Designing a nanobody against a bacterial RNA-binding protein

This site on a bacterial RNA-binding protein posed a problem of mixed chemistry. Nonpolar side chains on a helix and a strand lay among acidic and basic ones, so a binder had to cover greasy surface without burying unpaired charges. All structures and outcomes described here were predicted by a model, and none was measured.

Target sequence: MNECDMRVGSIVLSTQGRDKGNYFLVVAVEKGFVYLADGGMRKLSQPKKKNVRHVSDSGKVVDAIAVKLLAKQKVFDSEVKSALRQFQQESGE

Starting nanobody (VHH): QVQLVESGGGLVQAGGSLRLSCAASGFTISGYSVAWYRQAPGKEREWVAAIASDGDNTKYADSVKGRFTISRDNAKNTVYLQMNSLKPEDTAVYYCYVNSRGEYWGQGTQVTVSA

Computed backbone of the complex, before any changes:
């Protein structure tokens, strides 16, 4: 069901564009758009703005990072990278 | 319509306690992380506490750690801030906050702590 709002801290899959097939963490949400980072090529300091129609929700929320983002506290790129690696290992198995 | 409504503020003597409530309407809060912020007169709004959707991941500003407890009751669509050992510097308007389809702030509830 697509009625769930996009969430800060969600892991999403890009479904369009040059980054199609890559996983990202949602670091902020606007109406119709999400801001994405992966802690690697797409760092937290320069998140990518994407239309919500061009991402697919994985159903996974990284709660420890979500609370930090909501608190506007420092999150390290390494934390994001690690969370995405763990998610992909678990999904690939 | 999405709405957050804070309640439970008031005047209390230093050392006292208050419990703030943030009731959500127009959406189900259970899937979202929620934060409390506060703003004293002439100061910038500052973060106080946050709770993840799982109810277990919580985080507190250093100035309130050990005194304040954030919690959630998803059945009541409400988040709470239990404030103990209140100090005059805790005097502020307290806001709850979510980022879902944008940033949503409540209208705020005034907490005044007298010496």
């Amino acid at each position: 069901m697509n009625e769930c709002d996009m969430r800060v801290g969600s892991i999403v899959l890009s479904t369009q564009g040059r980054d199609k097939g890559n996983y990202f963490l949602v670091v902020a949400v606007e109406k119709g758009f999400v801001y994405l980072a992966d802690g690697g090529m797409r760092k937290l300091s320069q998140p990518k703005k994407k239309n919500v129609r061009h991402v697919s929700d994985s159903g996974k929320v990284v709660d420890a990072i979500a609370v930090k983002l909501l608190a506007k506290q420092k999150v390290f790129d390494s934390e994001v990278k690690s969370a995405l690696r763990q998610f992909q290992q678990e999904s690939g198995e | 319509q999405v709405q957050l409504v804070e309640s439970g503020g008031g005047l209390v003597q230093a050392g006292g306690s208050l419990r703030l409530s943030c009731a959500a309407s127009g959406f189900t809060i259970s899937g979202y992380s929620v934060a409390w912020y506060r703003q004293a007169p002439g100061k910038e709004r500052e973060w106080v506490a946050a709770i993840a959707s799982d109810g277990d991941n919580t985080k507190y500003a250093d100035s309130v750690k050990g005194r304040f407890t954030i919690s959630r009751d998803n059945a009541k669509n409400t988040v709470y801030l239990q404030m103990n050992s209140l100090k005059p510097e805790d005097t502020a308007v307290y806001y709850c906050y979510v980022n879902s389809r944008g940033e949503y702030w409540g209208q705020g509830t005034q907490v005044t702590v007298s010496a």

Residues were numbered sequentially along each chain, without an antibody scheme, and all mutations were in the binder. Each step was made on, and compared with, the template, meaning the best design so far. The starting nanobody met the target helix around Asp63, Val67 and Leu70 with both CDR and framework residues.

The first step changed Gly31 to Pro in CDR1 and Asn57 to Val in CDR2. The glycine backbone had hydrogen-bonded to target Arg7, and the asparagine had rested against target Asp63. The pair was predicted to stabilize the complex and became the template. Val57 reached target Val67 as well as Asp63, while Pro31 lost the hydrogen bond. Added nonpolar contact or a stiffer CDR1 may have helped.

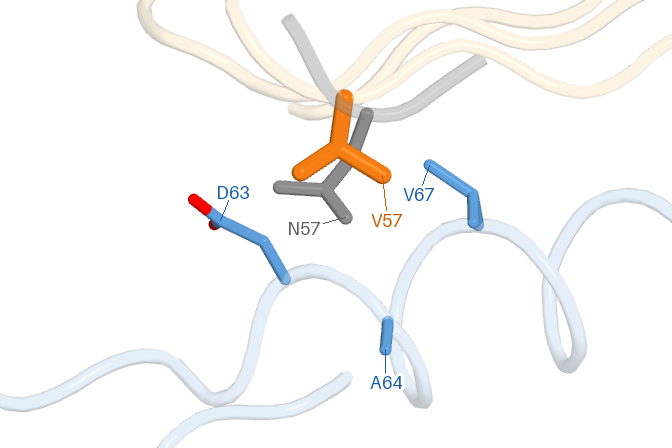
Asn57 to Val beside target Asp63, Ala64 and Val67, with the old side chain gray, the new one orange and target residues blue. Dashes in these pictures mark polar contacts in a single prediction; a bond that most other predictions lack is treated as absent in the text.

Next came Val34 to Met, at a CDR1 position that grazed target Leu70. Predicted stability was essentially unchanged, and the template was kept. Methionine made equally marginal contact, suggesting that its extra length added little to the interface.

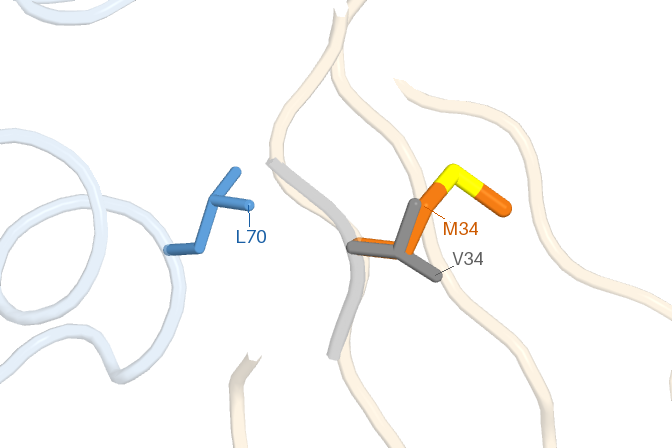
Val34 to Met near target Leu70.

Pro31 to Ala was paired with Ser100 to Gly in CDR3. The proline had brushed target Arg7, and the serine target Asp5, Met6 and Val29. This step was predicted to destabilize the complex and was dropped. Ala31 regained the backbone bond to target Arg7, but binder Arg101 lost its backbone bond to target Lys31. Both mutations allowed more backbone freedom, which may have loosened the loops.

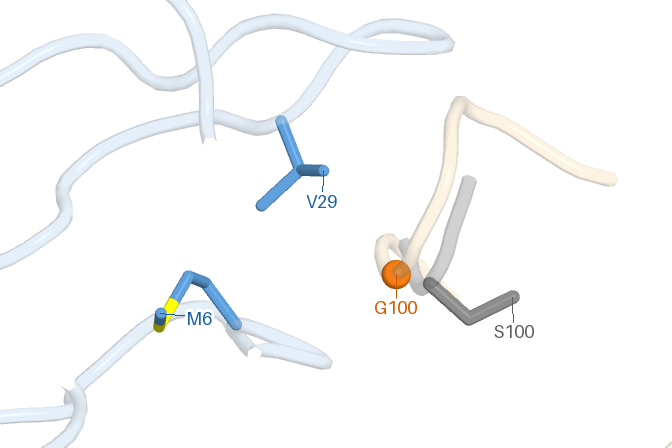
Ser100 to Gly with target Met6 and Val29.

Tyr32 to Arg replaced a CDR1 ring that lay against target Arg7. The prediction was a destabilized complex, so tyrosine stayed. Arg32 still met target Arg7 and formed a salt bridge with target Asp5, while binder Arg101 traded its backbone bond to target Lys31 for a salt bridge with target Glu3. The new ion pairs apparently could not repay the loss of that bond and of an aromatic partner for the target's arginine.

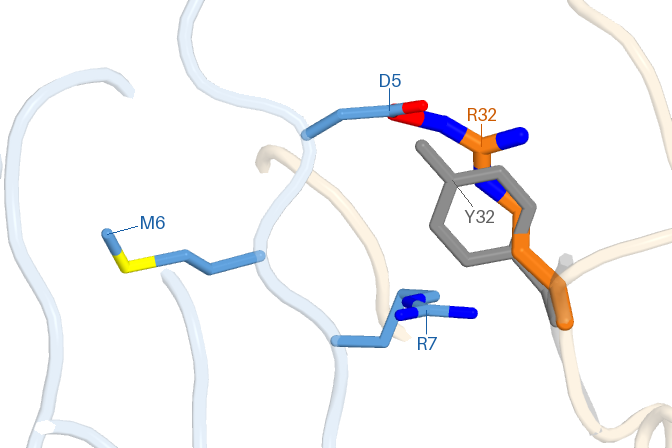
Tyr32 to Arg among target Asp5, Met6 and Arg7.

Asp54 to Tyr altered a CDR2 carboxylate that sat near another, target Asp63. It was predicted to destabilize the complex and was not retained. Tyr54 found no lasting partner, and binder Arg101 lost contact with target Asp5, although binder Pro31 gained a backbone bond to target Arg7. These contacts did not clearly explain the result.

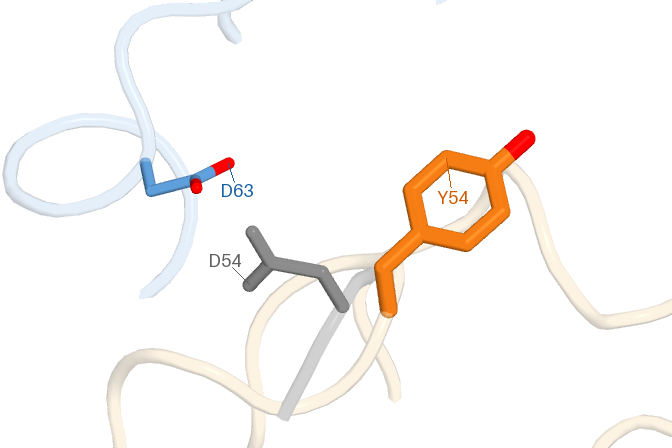
Asp54 to Tyr near target Asp63.

The following step combined Ser33 to Ala, at a CDR1 position touching target Leu70, with Asp54 to Thr, again beside target Asp63. Together they were predicted to stabilize the complex, and both entered the template. Ala33 stayed against the leucine, and Thr54 only skimmed the aspartate. A less polar neighbor for the leucine and relief of charge repulsion by a small residue were both plausible causes, though Tyr54 had shown that removing the charge was not always enough.

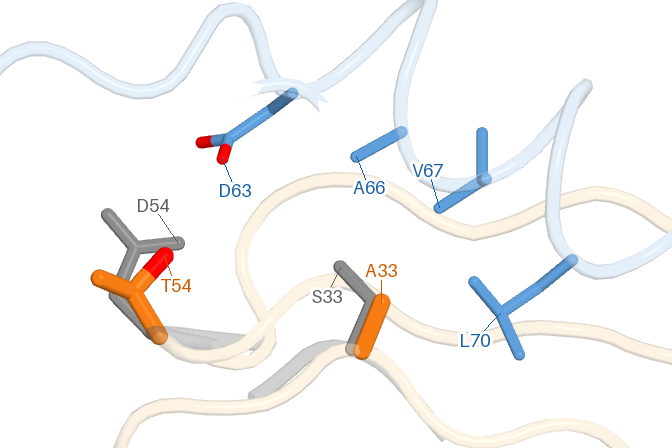
Ser33 to Ala and Asp54 to Thr with target Asp63, Ala66, Val67 and Leu70.

Ala33 to Asp and Ala35 to Phe then changed CDR1 residues that both sat against target Leu70. The variant was predicted to destabilize the complex severely and was discarded. It could not be placed reliably on the target, leaving no contacts to interpret. A buried charge, a ring too large for the space, or both may have been responsible.

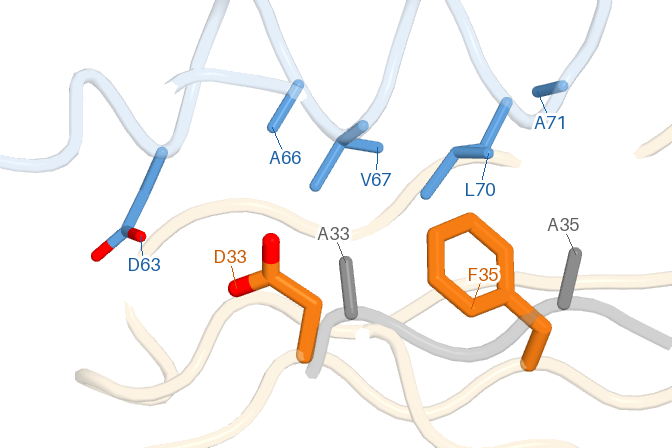
Ala33 to Asp and Ala35 to Phe with target Asp63, Val67, Leu70 and Ala71.

Ser100 to Ile revisited the CDR3 serine, which lightly touched target Met6 and Val29. This mutation was predicted to stabilize the complex and was carried forward. Ile100 made no persistent target contact, so direct packing did not explain the gain. A branched side chain might have restrained the loop, consistent with the poorer result for the variant carrying glycine there.

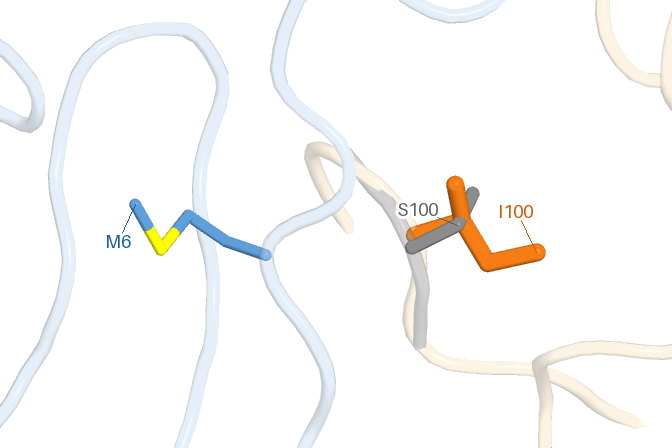
Ser100 to Ile near target Met6.

Tyr32 to Gly came with Arg101 to Lys in CDR3. The tyrosine had leaned on target Arg7, while the arginine lay against target Lys31 and bonded to it backbone to backbone. Destabilization was predicted, and the template stood. Both new residues made only faint contact, and the bond to target Lys31 vanished. Binder Pro31 engaged target Arg7 more closely, but apparently not enough to compensate.

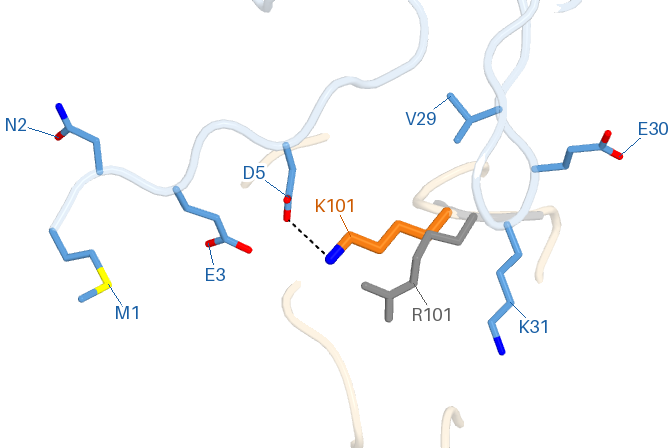
Arg101 to Lys with target residues including Val29, Glu30 and Lys31.

Another step made Ala52 to Ser in CDR2 and Asn99 to Ile in CDR3. The alanine had touched target Asp63; the asparagine had contacted target Val8 and Val29, hydrogen-bonding to the latter's backbone. The complex was predicted to be about as stable as before, and neither mutation was kept. Ser52 preserved its contact and Ile99 met target Val8 and Leu70, but the bonds from binder positions 99 and 102 to target Val29 disappeared. Nonpolar packing may have offset their loss.

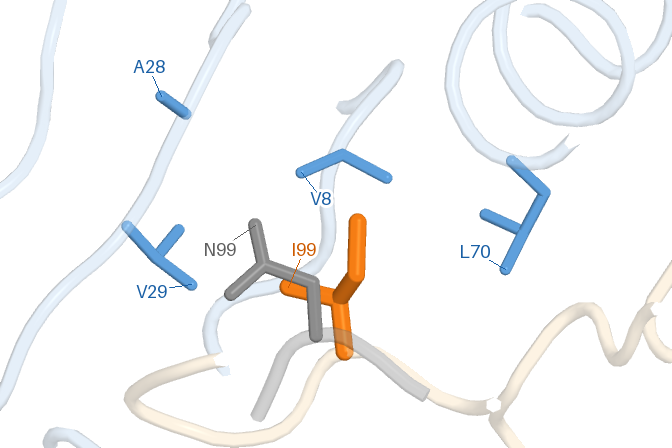
Asn99 to Ile among target Val8, Ala28, Val29 and Leu70.

Thr28 to Ser, at a CDR1 position with no regular target partner, accompanied Val98 to Asp, at a CDR3 position glancing off target Leu70. A large destabilization was predicted, and the pair was rejected. No dependable binding arrangement emerged. One possible cause was that aspartate put a charge where valine had supported the nanobody's fold.

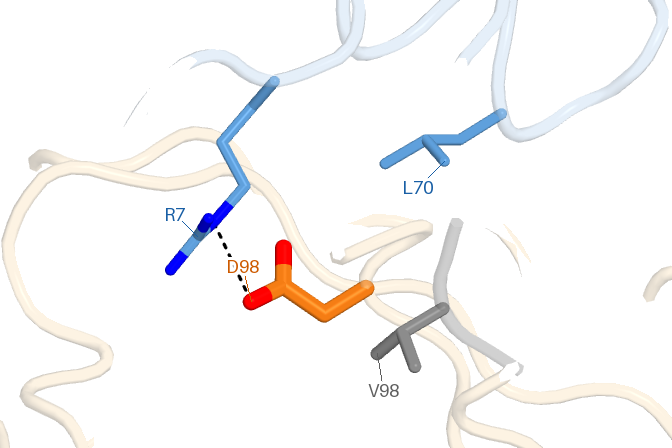
Val98 to Asp with target Arg7 and Leu70.

Ser53 to Arg in CDR2 was tried with Asn99 to Thr. The serine had scarcely reached target Asp63, while the asparagine held target Val8 and Val29. Predicted stability hardly moved, leaving the template in place. Arg53 formed a salt bridge with target Asp63 and touched target Val61, but approached the positive target Arg7. Thr99 made only slight contact, and the hydrogen bonds to target Val29 were lost. Gains and losses probably cancelled.

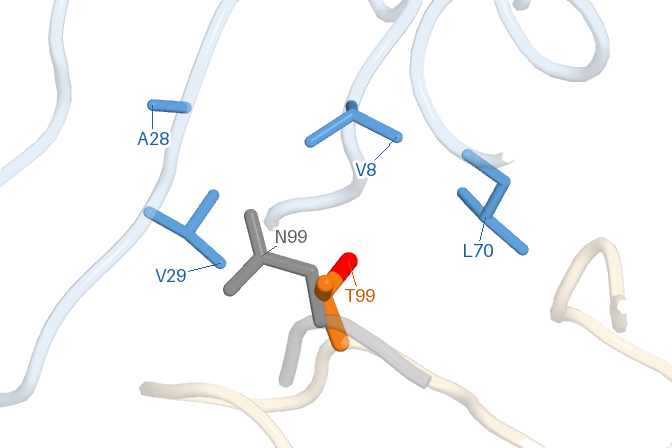
Asn99 to Thr among target Val8, Ala28, Val29 and Leu70.

Thr28 to Ser and Ala52 to Ser were then combined, the former lacking a stable contact and the latter adjoining target Asp63. They were predicted neither to stabilize nor to destabilize the complex appreciably, and were not adopted. Contacts stayed the same. The tolerance of Ser28 here pointed to Asp98 as the likelier cause of the earlier large loss.

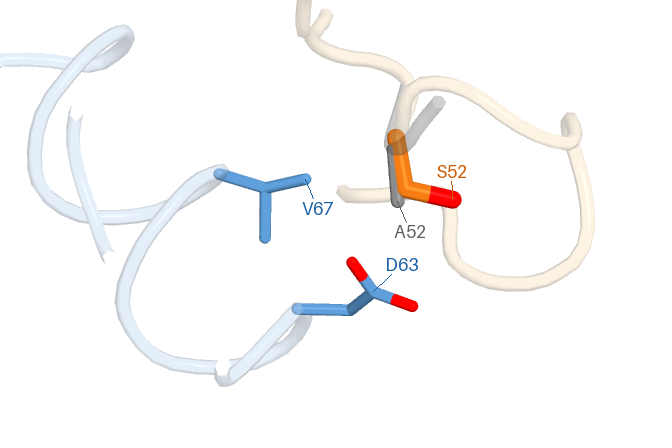
Ala52 to Ser beside target Asp63 and Val67.

Phe27 to Leu in CDR1 was joined by Gly102 to Ser in CDR3. The phenylalanine had no sustained target contact, whereas the glycine shared a backbone hydrogen bond with target Val29. This combination was predicted to destabilize the complex strongly and was set aside. Leu27 remained off the interface, Ser102 lost the bond, and binder Ala33, Val57 and Lys59 lost contacts along the target helix. The loop may have needed a conformation favored by glycine, or Phe27 may have braced CDR1.

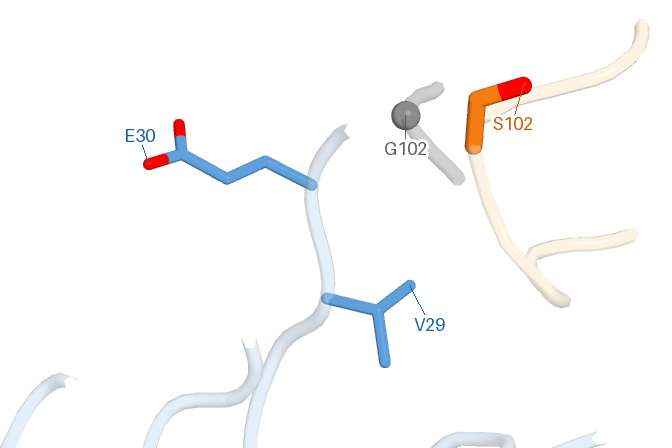
Gly102 to Ser beside target Val29 and Glu30.

Pro31 to Leu and Tyr97 to Thr replaced a proline at the fringe of target Arg7 and a CDR3 ring resting on target Leu70. The template was retained, as the pair was predicted to destabilize the complex. Leu31 made a backbone bond to the arginine, but Thr97 hardly reached the leucine. Binder Ala33 also slipped off target Leu70, and binder Asn99 lost its bond to target Val29. Uncovering the leucine was a likely cost.

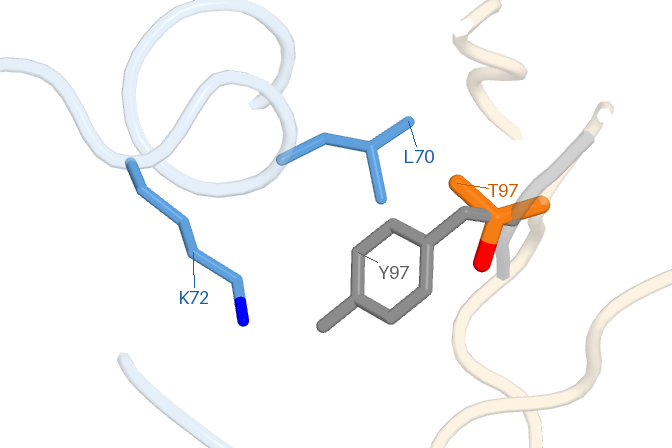
Tyr97 to Thr near target Leu70 and Lys72.

Phe27 to Asp and Tyr32 to Phe changed one CDR1 ring without a firm target contact and another lying on target Arg7. They were predicted to destabilize the complex and were left out. Phe32 kept the contact and Asp27 gained none, yet binder Asn99 and Gly102 lost their bonds to target Val29. Both variants lacking Phe27 fared poorly, suggesting a structural role, although neither isolated it.

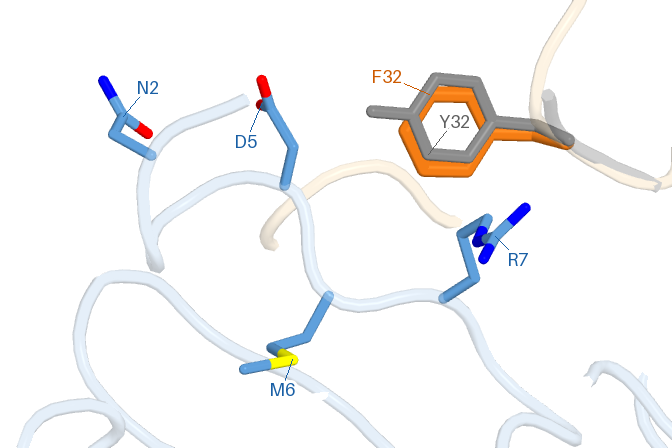
Tyr32 to Phe with target Asn2, Asp5, Met6 and Arg7.

The best design carried Gly31 to Pro, Ser33 to Ala, Asp54 to Thr, Asn57 to Val and Ser100 to Ile. It was predicted to form a far more stable complex than the starting nanobody, with a confidently modelled interface.

Final sequence: QVQLVESGGGLVQAGGSLRLSCAASGFTISPYAVAWYRQAPGKEREWVAAIASTGDVTKYADSVKGRFTISRDNAKNTVYLQMNSLKPEDTAVYYCYVNIRGEYWGQGTQVTVSA

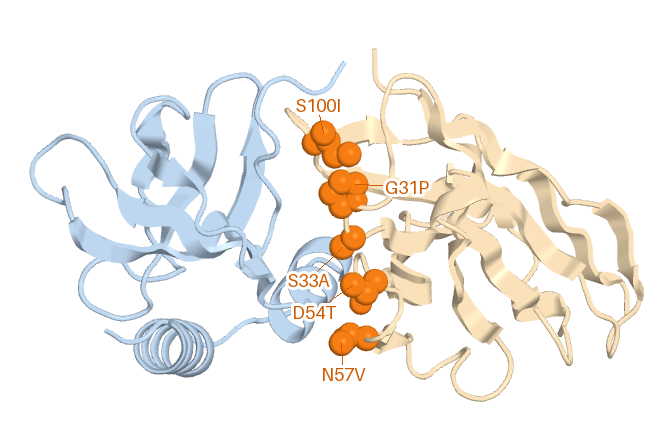
The final complex, with the target pale blue, the binder pale orange and side chains differing from the start as orange spheres.

The predictions favored a close, largely nonpolar fit to the target helix: small Ala33 and Ala35 and aromatic Tyr97 around target Leu70, and Ala50, Val57 and Lys59 against target Val67. Binder Tyr37 bonded to the backbone of target Leu70, binder Trp47 covered target Ala71 and Gln73, and binder Glu103 paired with target Lys72. They also favored an aromatic residue at binder position 32 against target Arg7, a small neutral one at 54 near target Asp63, and isoleucine at 100, in a CDR3 whose Asn99, Arg101 and Gly102 hydrogen-bonded to the target backbone at Val29 and Lys31.

They disfavored variants that put charge and bulk beside target Leu70, aspartate at binder position 98 or tyrosine at 54, or that replaced binder Phe27 or Gly102, although much of that evidence came from paired mutations. New salt bridges brought no predicted gain when CDR3 lost hydrogen bonds to the target backbone in the same step.